Mutating a minibinder against the amidase AmpD

The target is AmpD from Pseudomonadota, a 1,6-anhydro-N-acetylmuramyl-L-alanine amidase involved in recycling cell wall fragments. The site is made almost entirely of loops, largely toward the C-terminal end of the sequence.

Target sequence: MWLDEGWIEEDWVHRLQSPNQDARPMGTVIDTLVVHCISLPERGRDTSLITDLFLNRLDCHAHPSFGELIGLHVSSHFLIDRDGSITQFVSCEKRAWHAGISSAMYRSNFNHFSIGIELLGDIYTPFEGAQYASLKRLALELQARYPLKYAMAHSEIAPTRKTDPGPFFDWKGLRKSNTYELQIDGL

Starting binder, 63 residues: MRRRSDFLTPEQEEVFRLYVRRTRDVPESVLVNYAVELSRKPHVTEEDRQYLRDIIAEVLAEQ

All structures and binding effects here are computed, and none is measured in a laboratory. Each candidate is made from the baseline, the best design so far. The first baseline is the starting binder, which has no reliable docked position.

1. Y34V replaces a tyrosine in the binder's second helix, whose contacts cannot yet be assigned. Compared with the baseline, it is predicted to reduce affinity, and Tyr34 stays. The candidate also docks unreliably, so there are no contacts to explain the loss.

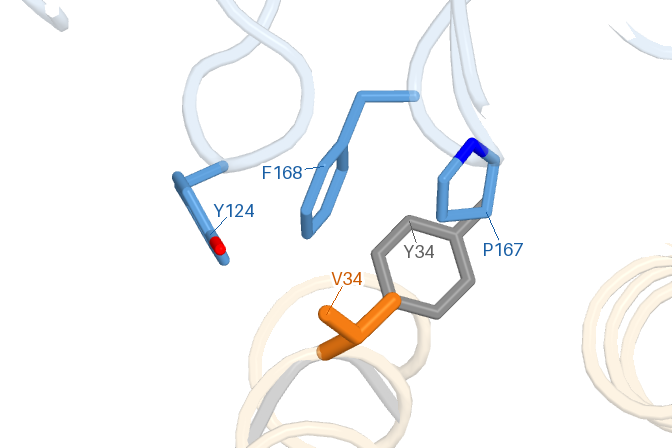
Y34V near target Tyr124, Pro167 and Phe168, with the old binder laid onto the new pose, the old side chain gray, the new one orange and target residues blue. Only one of the repeated predictions is pictured each time, with dashes for its possible hydrogen bonds; the text goes by what most predictions agree on, which may be fewer bonds.

2. V15S+T23A+R40L changes a first-helix valine and two loop residues, all without assignable contacts. It greatly improves predicted binding and becomes the baseline. The binder now settles into place: Ser15 rests on target Pro159 and hydrogen-bonds to its backbone, Ala23 meets target Tyr124, and Leu40 lies against target Asn178 and Tyr180. The credit belongs to the three together.

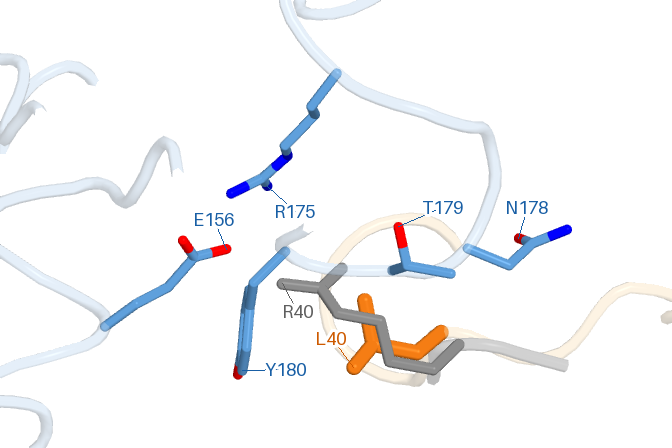
R40L with target Glu156, Arg175, Asn178, Thr179 and Tyr180.

3. R22K changes a first-helix arginine that forms a salt bridge with target Glu42, contacts Ile123 and hydrogen-bonds to Thr163. The prediction is much stronger binding, and Lys22 is carried forward. It keeps contact with target Ile123 and Thr163 and gains a backbone hydrogen bond with Tyr124, but loses both of arginine's polar links. Perhaps the slimmer side chain fits better here.

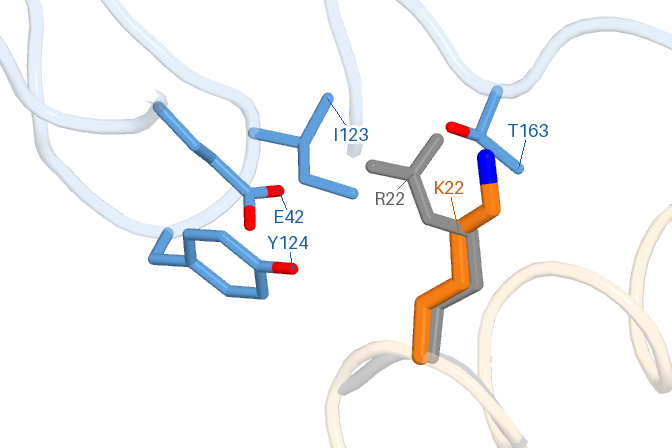
R22K with target Glu42, Ile123, Tyr124 and Thr163.

4. L40K puts a charge in place of the loop leucine lying against target Asn178, Thr179 and Tyr180. Predicted binding drops sharply, so Leu40 stays. Lysine keeps those contacts and pairs with target Glu156, but it also approaches Arg175. Repulsion and the cost of shedding water may outweigh the salt bridge.

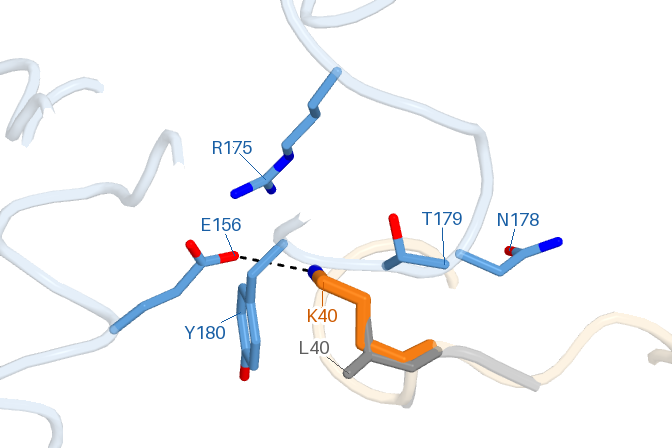
L40K with target Glu156, Arg175, Asn178, Thr179 and Tyr180.

5. S15F+Y34V+L40S changes the binder residues touching target Pro159, Gly166 and Pro167, and Asn178 through Tyr180, respectively. This candidate is predicted to bind far more weakly than the baseline and is dropped. It has no dependable pose, and with three contact points altered, no single mutation can be blamed.

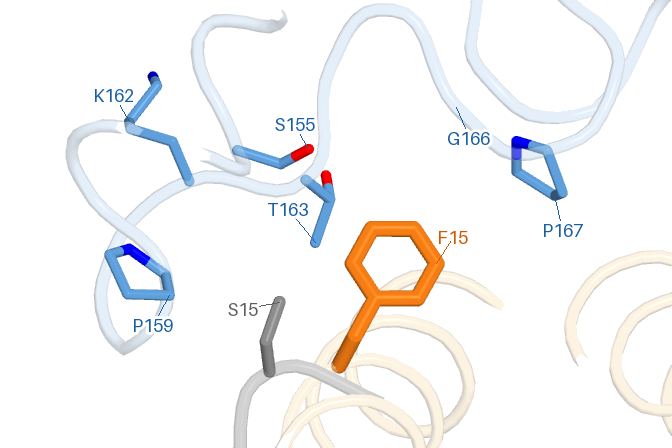
S15F with target Ser155, Pro159, Lys162, Thr163, Gly166 and Pro167.

6. L40R restores the starting arginine where leucine meets target Asn178, Thr179 and Tyr180. With it, the binder is expected to underperform the baseline, which stands. Arg40 keeps these contacts, bridges to target Glu156 and hydrogen-bonds to the Thr179 backbone, while binder Asp25 pairs with target Arg43. Like lysine, though, it brings positive charge near target Arg175, a plausible shared penalty.

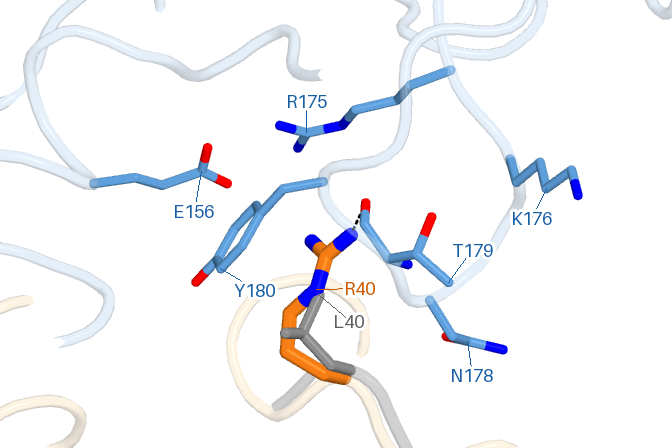
L40R with target Glu156, Arg175, Asn178, Thr179 and Tyr180.

7. Y19F removes the hydroxyl from a first-helix tyrosine that hydrogen-bonds to the target's Ile123 backbone and contacts Ile123, Thr163 and Pro167. It is predicted to lower affinity relative to the baseline and is not kept. The ring retains its packing, and binder Asp25 pairs with target Arg43, but the hydrogen bond is gone. A ring here may need that bond to pay for its bulk.

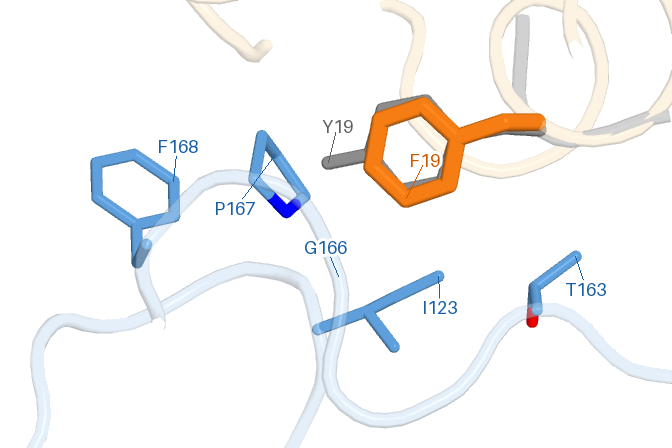
Y19F with target Ile123, Thr163, Gly166, Pro167 and Phe168.

8. L40A trims the leucine covering target Asn178, Thr179 and Tyr180. It greatly weakens modelled binding, and the baseline holds. Alanine only grazes target Asn178, and binder Tyr34 loses target Gly166, although the Asp25 salt bridge to target Arg43 appears again. Position 40 seems to need reach as well as a neutral side chain.

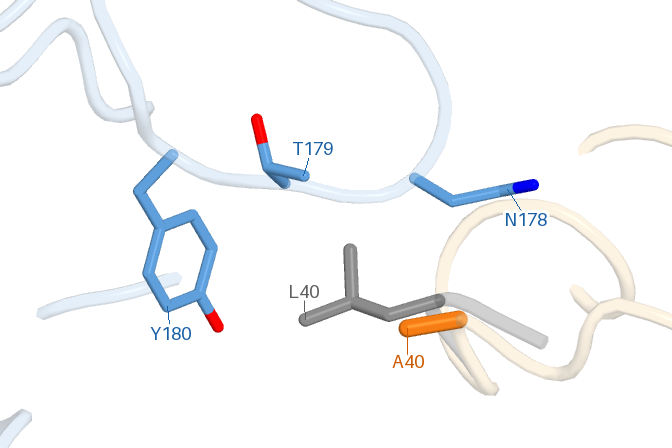
L40A with target Asn178, Thr179 and Tyr180.

9. V26F enlarges a loop valine that sits against target Phe168. The prediction is much weaker binding, so Val26 remains. The candidate no longer docks convincingly, possibly because there is no room for a ring.

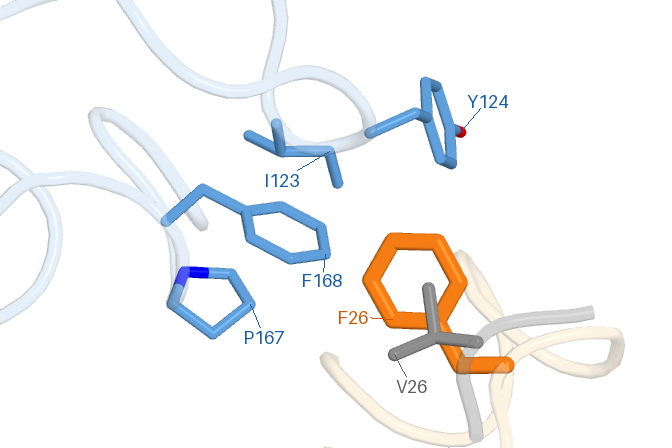
V26F with target Ile123, Tyr124, Pro167 and Phe168.

10. E14T+L18D+K41Q changes first-helix Glu14, which touches target Thr160; Leu18, which covers target Thr160, Arg161 and Thr163; and loop Lys41, which brushes target Asn178. Computed binding falls steeply, and the set is discarded. No reliable pose remains. Turning a packed leucine into a carboxylate is a reasonable suspect, but that mutation is not isolated.

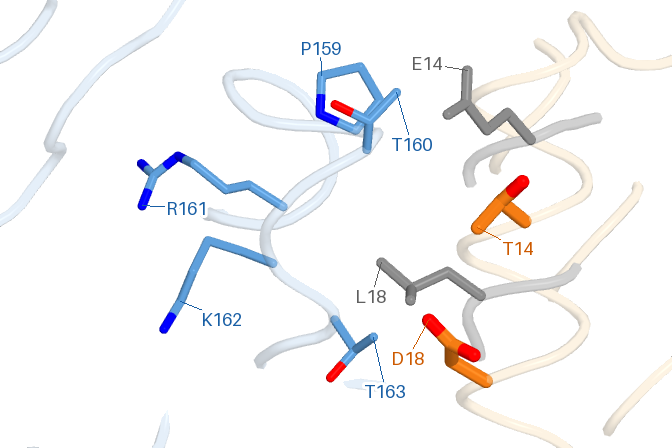
L18D and E14T with target Pro159 through Thr163.

11. E11D+S15N+L40A alters two first-helix residues touching target Pro159, plus the leucine on target Asn178 through Tyr180. This binder is predicted to bind far more weakly than the baseline and is set aside. Its placement is uncertain. L40A is already costly alone, so we learn little about the other two mutations.

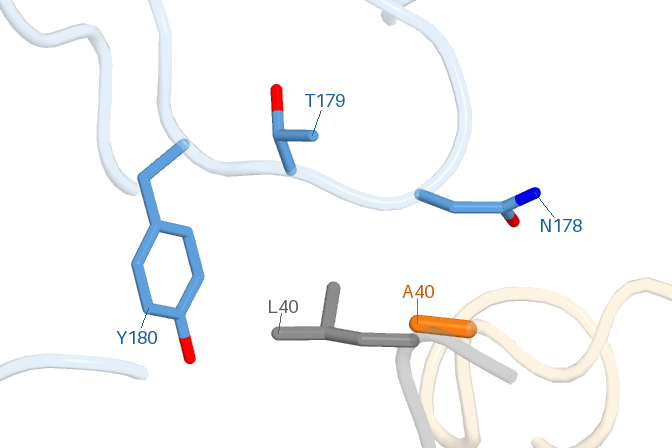
L40A with target Asn178, Thr179 and Tyr180.

12. S15D+L18Y+L40F changes the serine bonded to target Pro159 and the leucines on the target's Thr160 and Tyr180 patches. With these mutations, the binder is expected to fall far behind the baseline, which stays. Asp15 and Tyr18 hydrogen-bond to the target backbone at Thr160 and Arg161, respectively, and Phe40 keeps leucine's partners. Binder Asp25 gains target Arg43 and Tyr124. However, binder Tyr19 and Lys22 both leave target Ile123, with Tyr19 bonding to the Thr163 backbone instead. The first helix may have shifted into a poorer fit.

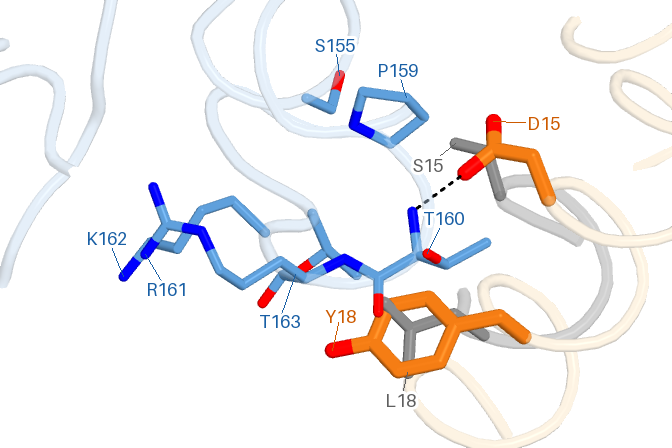
L18Y and S15D with target Ser155 and Pro159 through Thr163.

13. Y34L replaces the second-helix tyrosine lying on target Gly166 and Pro167. Compared with the baseline, it is predicted to reduce affinity greatly, and Tyr34 is retained. Docking becomes unreliable. Since valine also fares poorly, this glycine-proline surface probably prefers a flat ring to a branched side chain.

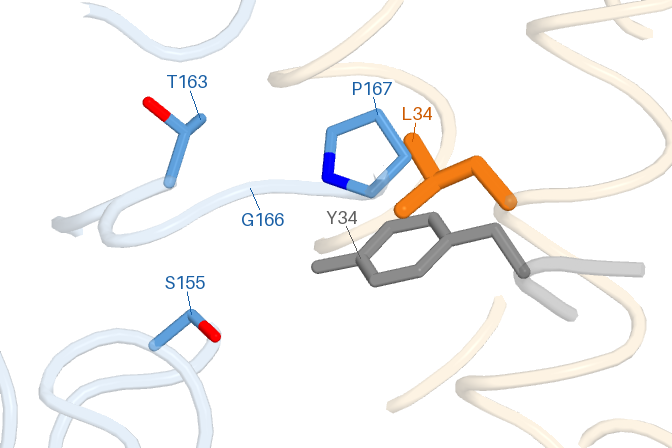
Y34L with target Ser155, Thr163, Gly166 and Pro167.

14. S15L replaces the serine that touches target Pro159 and bonds to its backbone. It weakens predicted binding, so Ser15 stays. Leucine reaches target Ser155 and Thr163 as well as Pro159, but the hydrogen bond disappears and binder Tyr34 loses target Gly166. A small polar side chain apparently serves better than extra packing.

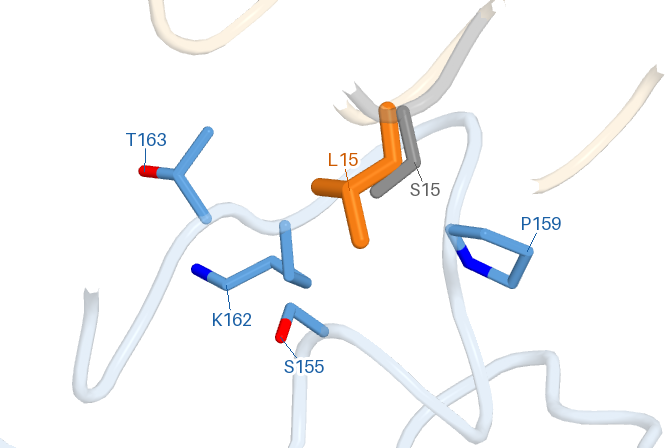
S15L with target Ser155, Pro159, Lys162 and Thr163.

15. V30A shortens a second-helix valine nestled against target Pro167 and Phe168. The prediction is a large loss of binding, and the baseline is unchanged. Alanine makes no lasting contact with the target, which likely leaves a gap over this hydrophobic patch.

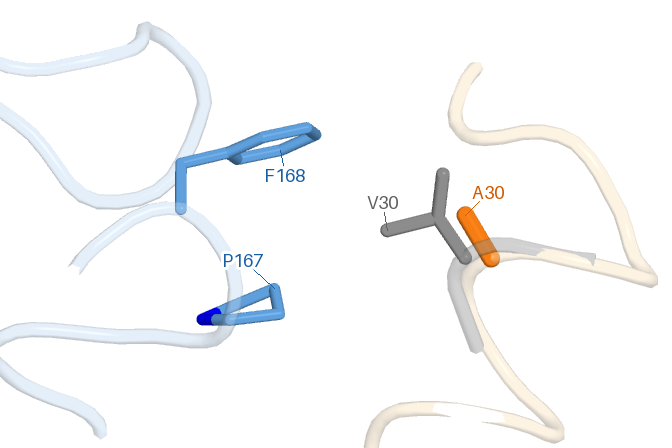
V30A with target Pro167 and Phe168.

16. E14P replaces the first-helix glutamate resting on target Thr160. Predicted binding declines sharply, so Glu14 stays. Proline only skims target Pro159 and Thr160. Lacking an amide hydrogen, it may also distort the helix that carries several neighboring contacts.

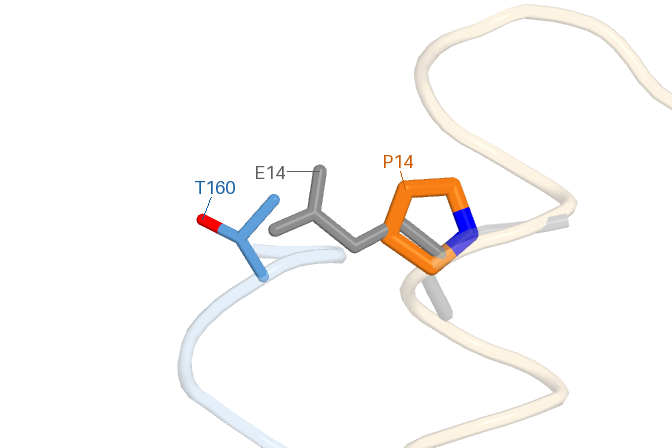
E14P with target Thr160.

17. Y19I replaces the tyrosine that bonds to the target's Ile123 backbone and contacts Ile123, Thr163 and Pro167. This binder is predicted to bind more strongly than the baseline and takes its place. Ile19 keeps target Thr163 and Pro167 but gives up Ile123. Binder Leu31 gains target Pro167, Leu18 loses target Arg161, and Asp25 pairs with target Arg43, as it also does in weaker candidates. Given the phenylalanine result, the hydrogen bond seems dispensable once the ring goes too, perhaps because isoleucine lets the helices seat more closely.

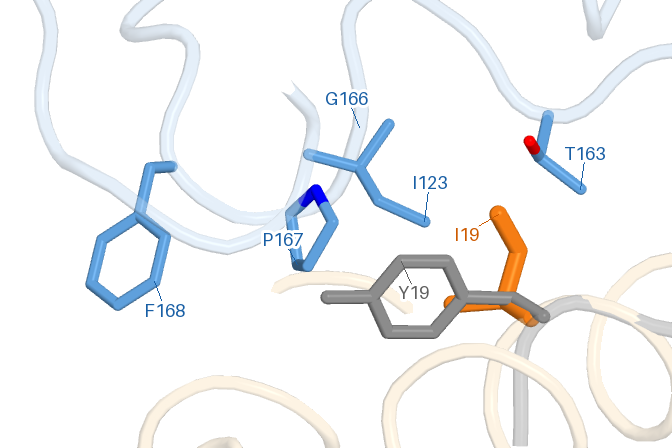
Y19I with target Ile123, Thr163, Gly166, Pro167 and Phe168.

The best design overall carries V15S+Y19I+R22K+T23A+R40L. It has a confidently modelled interface and is predicted to bind far better than the starting binder.

Final sequence: MRRRSDFLTPEQEESFRLIVRKARDVPESVLVNYAVELSLKPHVTEEDRQYLRDIIAEVLAEQ

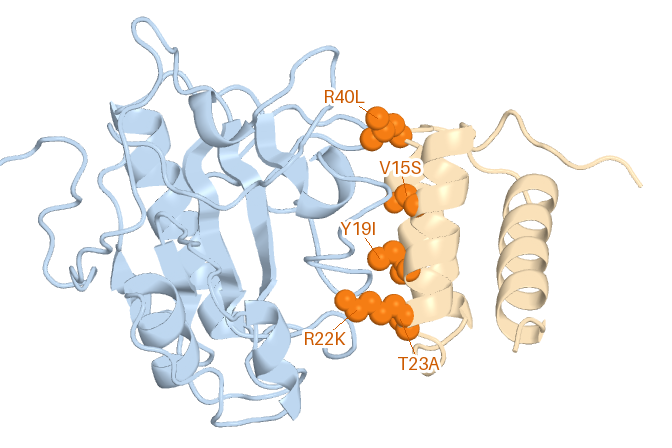
The whole final complex, with the target pale blue, the binder pale orange and side chains that differ from the start as orange spheres.

The predictions favor close, largely nonpolar packing around target Thr163, Gly166, Pro167 and Phe168. On the binder, that means isoleucine at 19, valines at 26 and 30, and tyrosine at 34, supported by Leu18 and Leu31. They also favor a small hydrogen-bonding serine at 15 for target Pro159, lysine over arginine at 22 beside target Ile123 and Thr163, and a neutral leucine at 40 against target Asn178 through Tyr180.

Binder Ala23 meets target Tyr124, and Glu11 and Glu14 rest on target Pro159 and Thr160. Binder Asp25 and Glu37 pair with target Arg43 and Arg175, respectively, and Glu37 also touches target Trp171, though neither acid is tested by mutation.

The predictions argue against positive charge at binder position 40, alanine at 30 or 40, phenylalanine at 19 or 26, leucine at 15, proline at 14 and loss of the ring at 34. On this surface they tend to favor a side chain that fits over one that merely adds a salt bridge or hydrogen bond.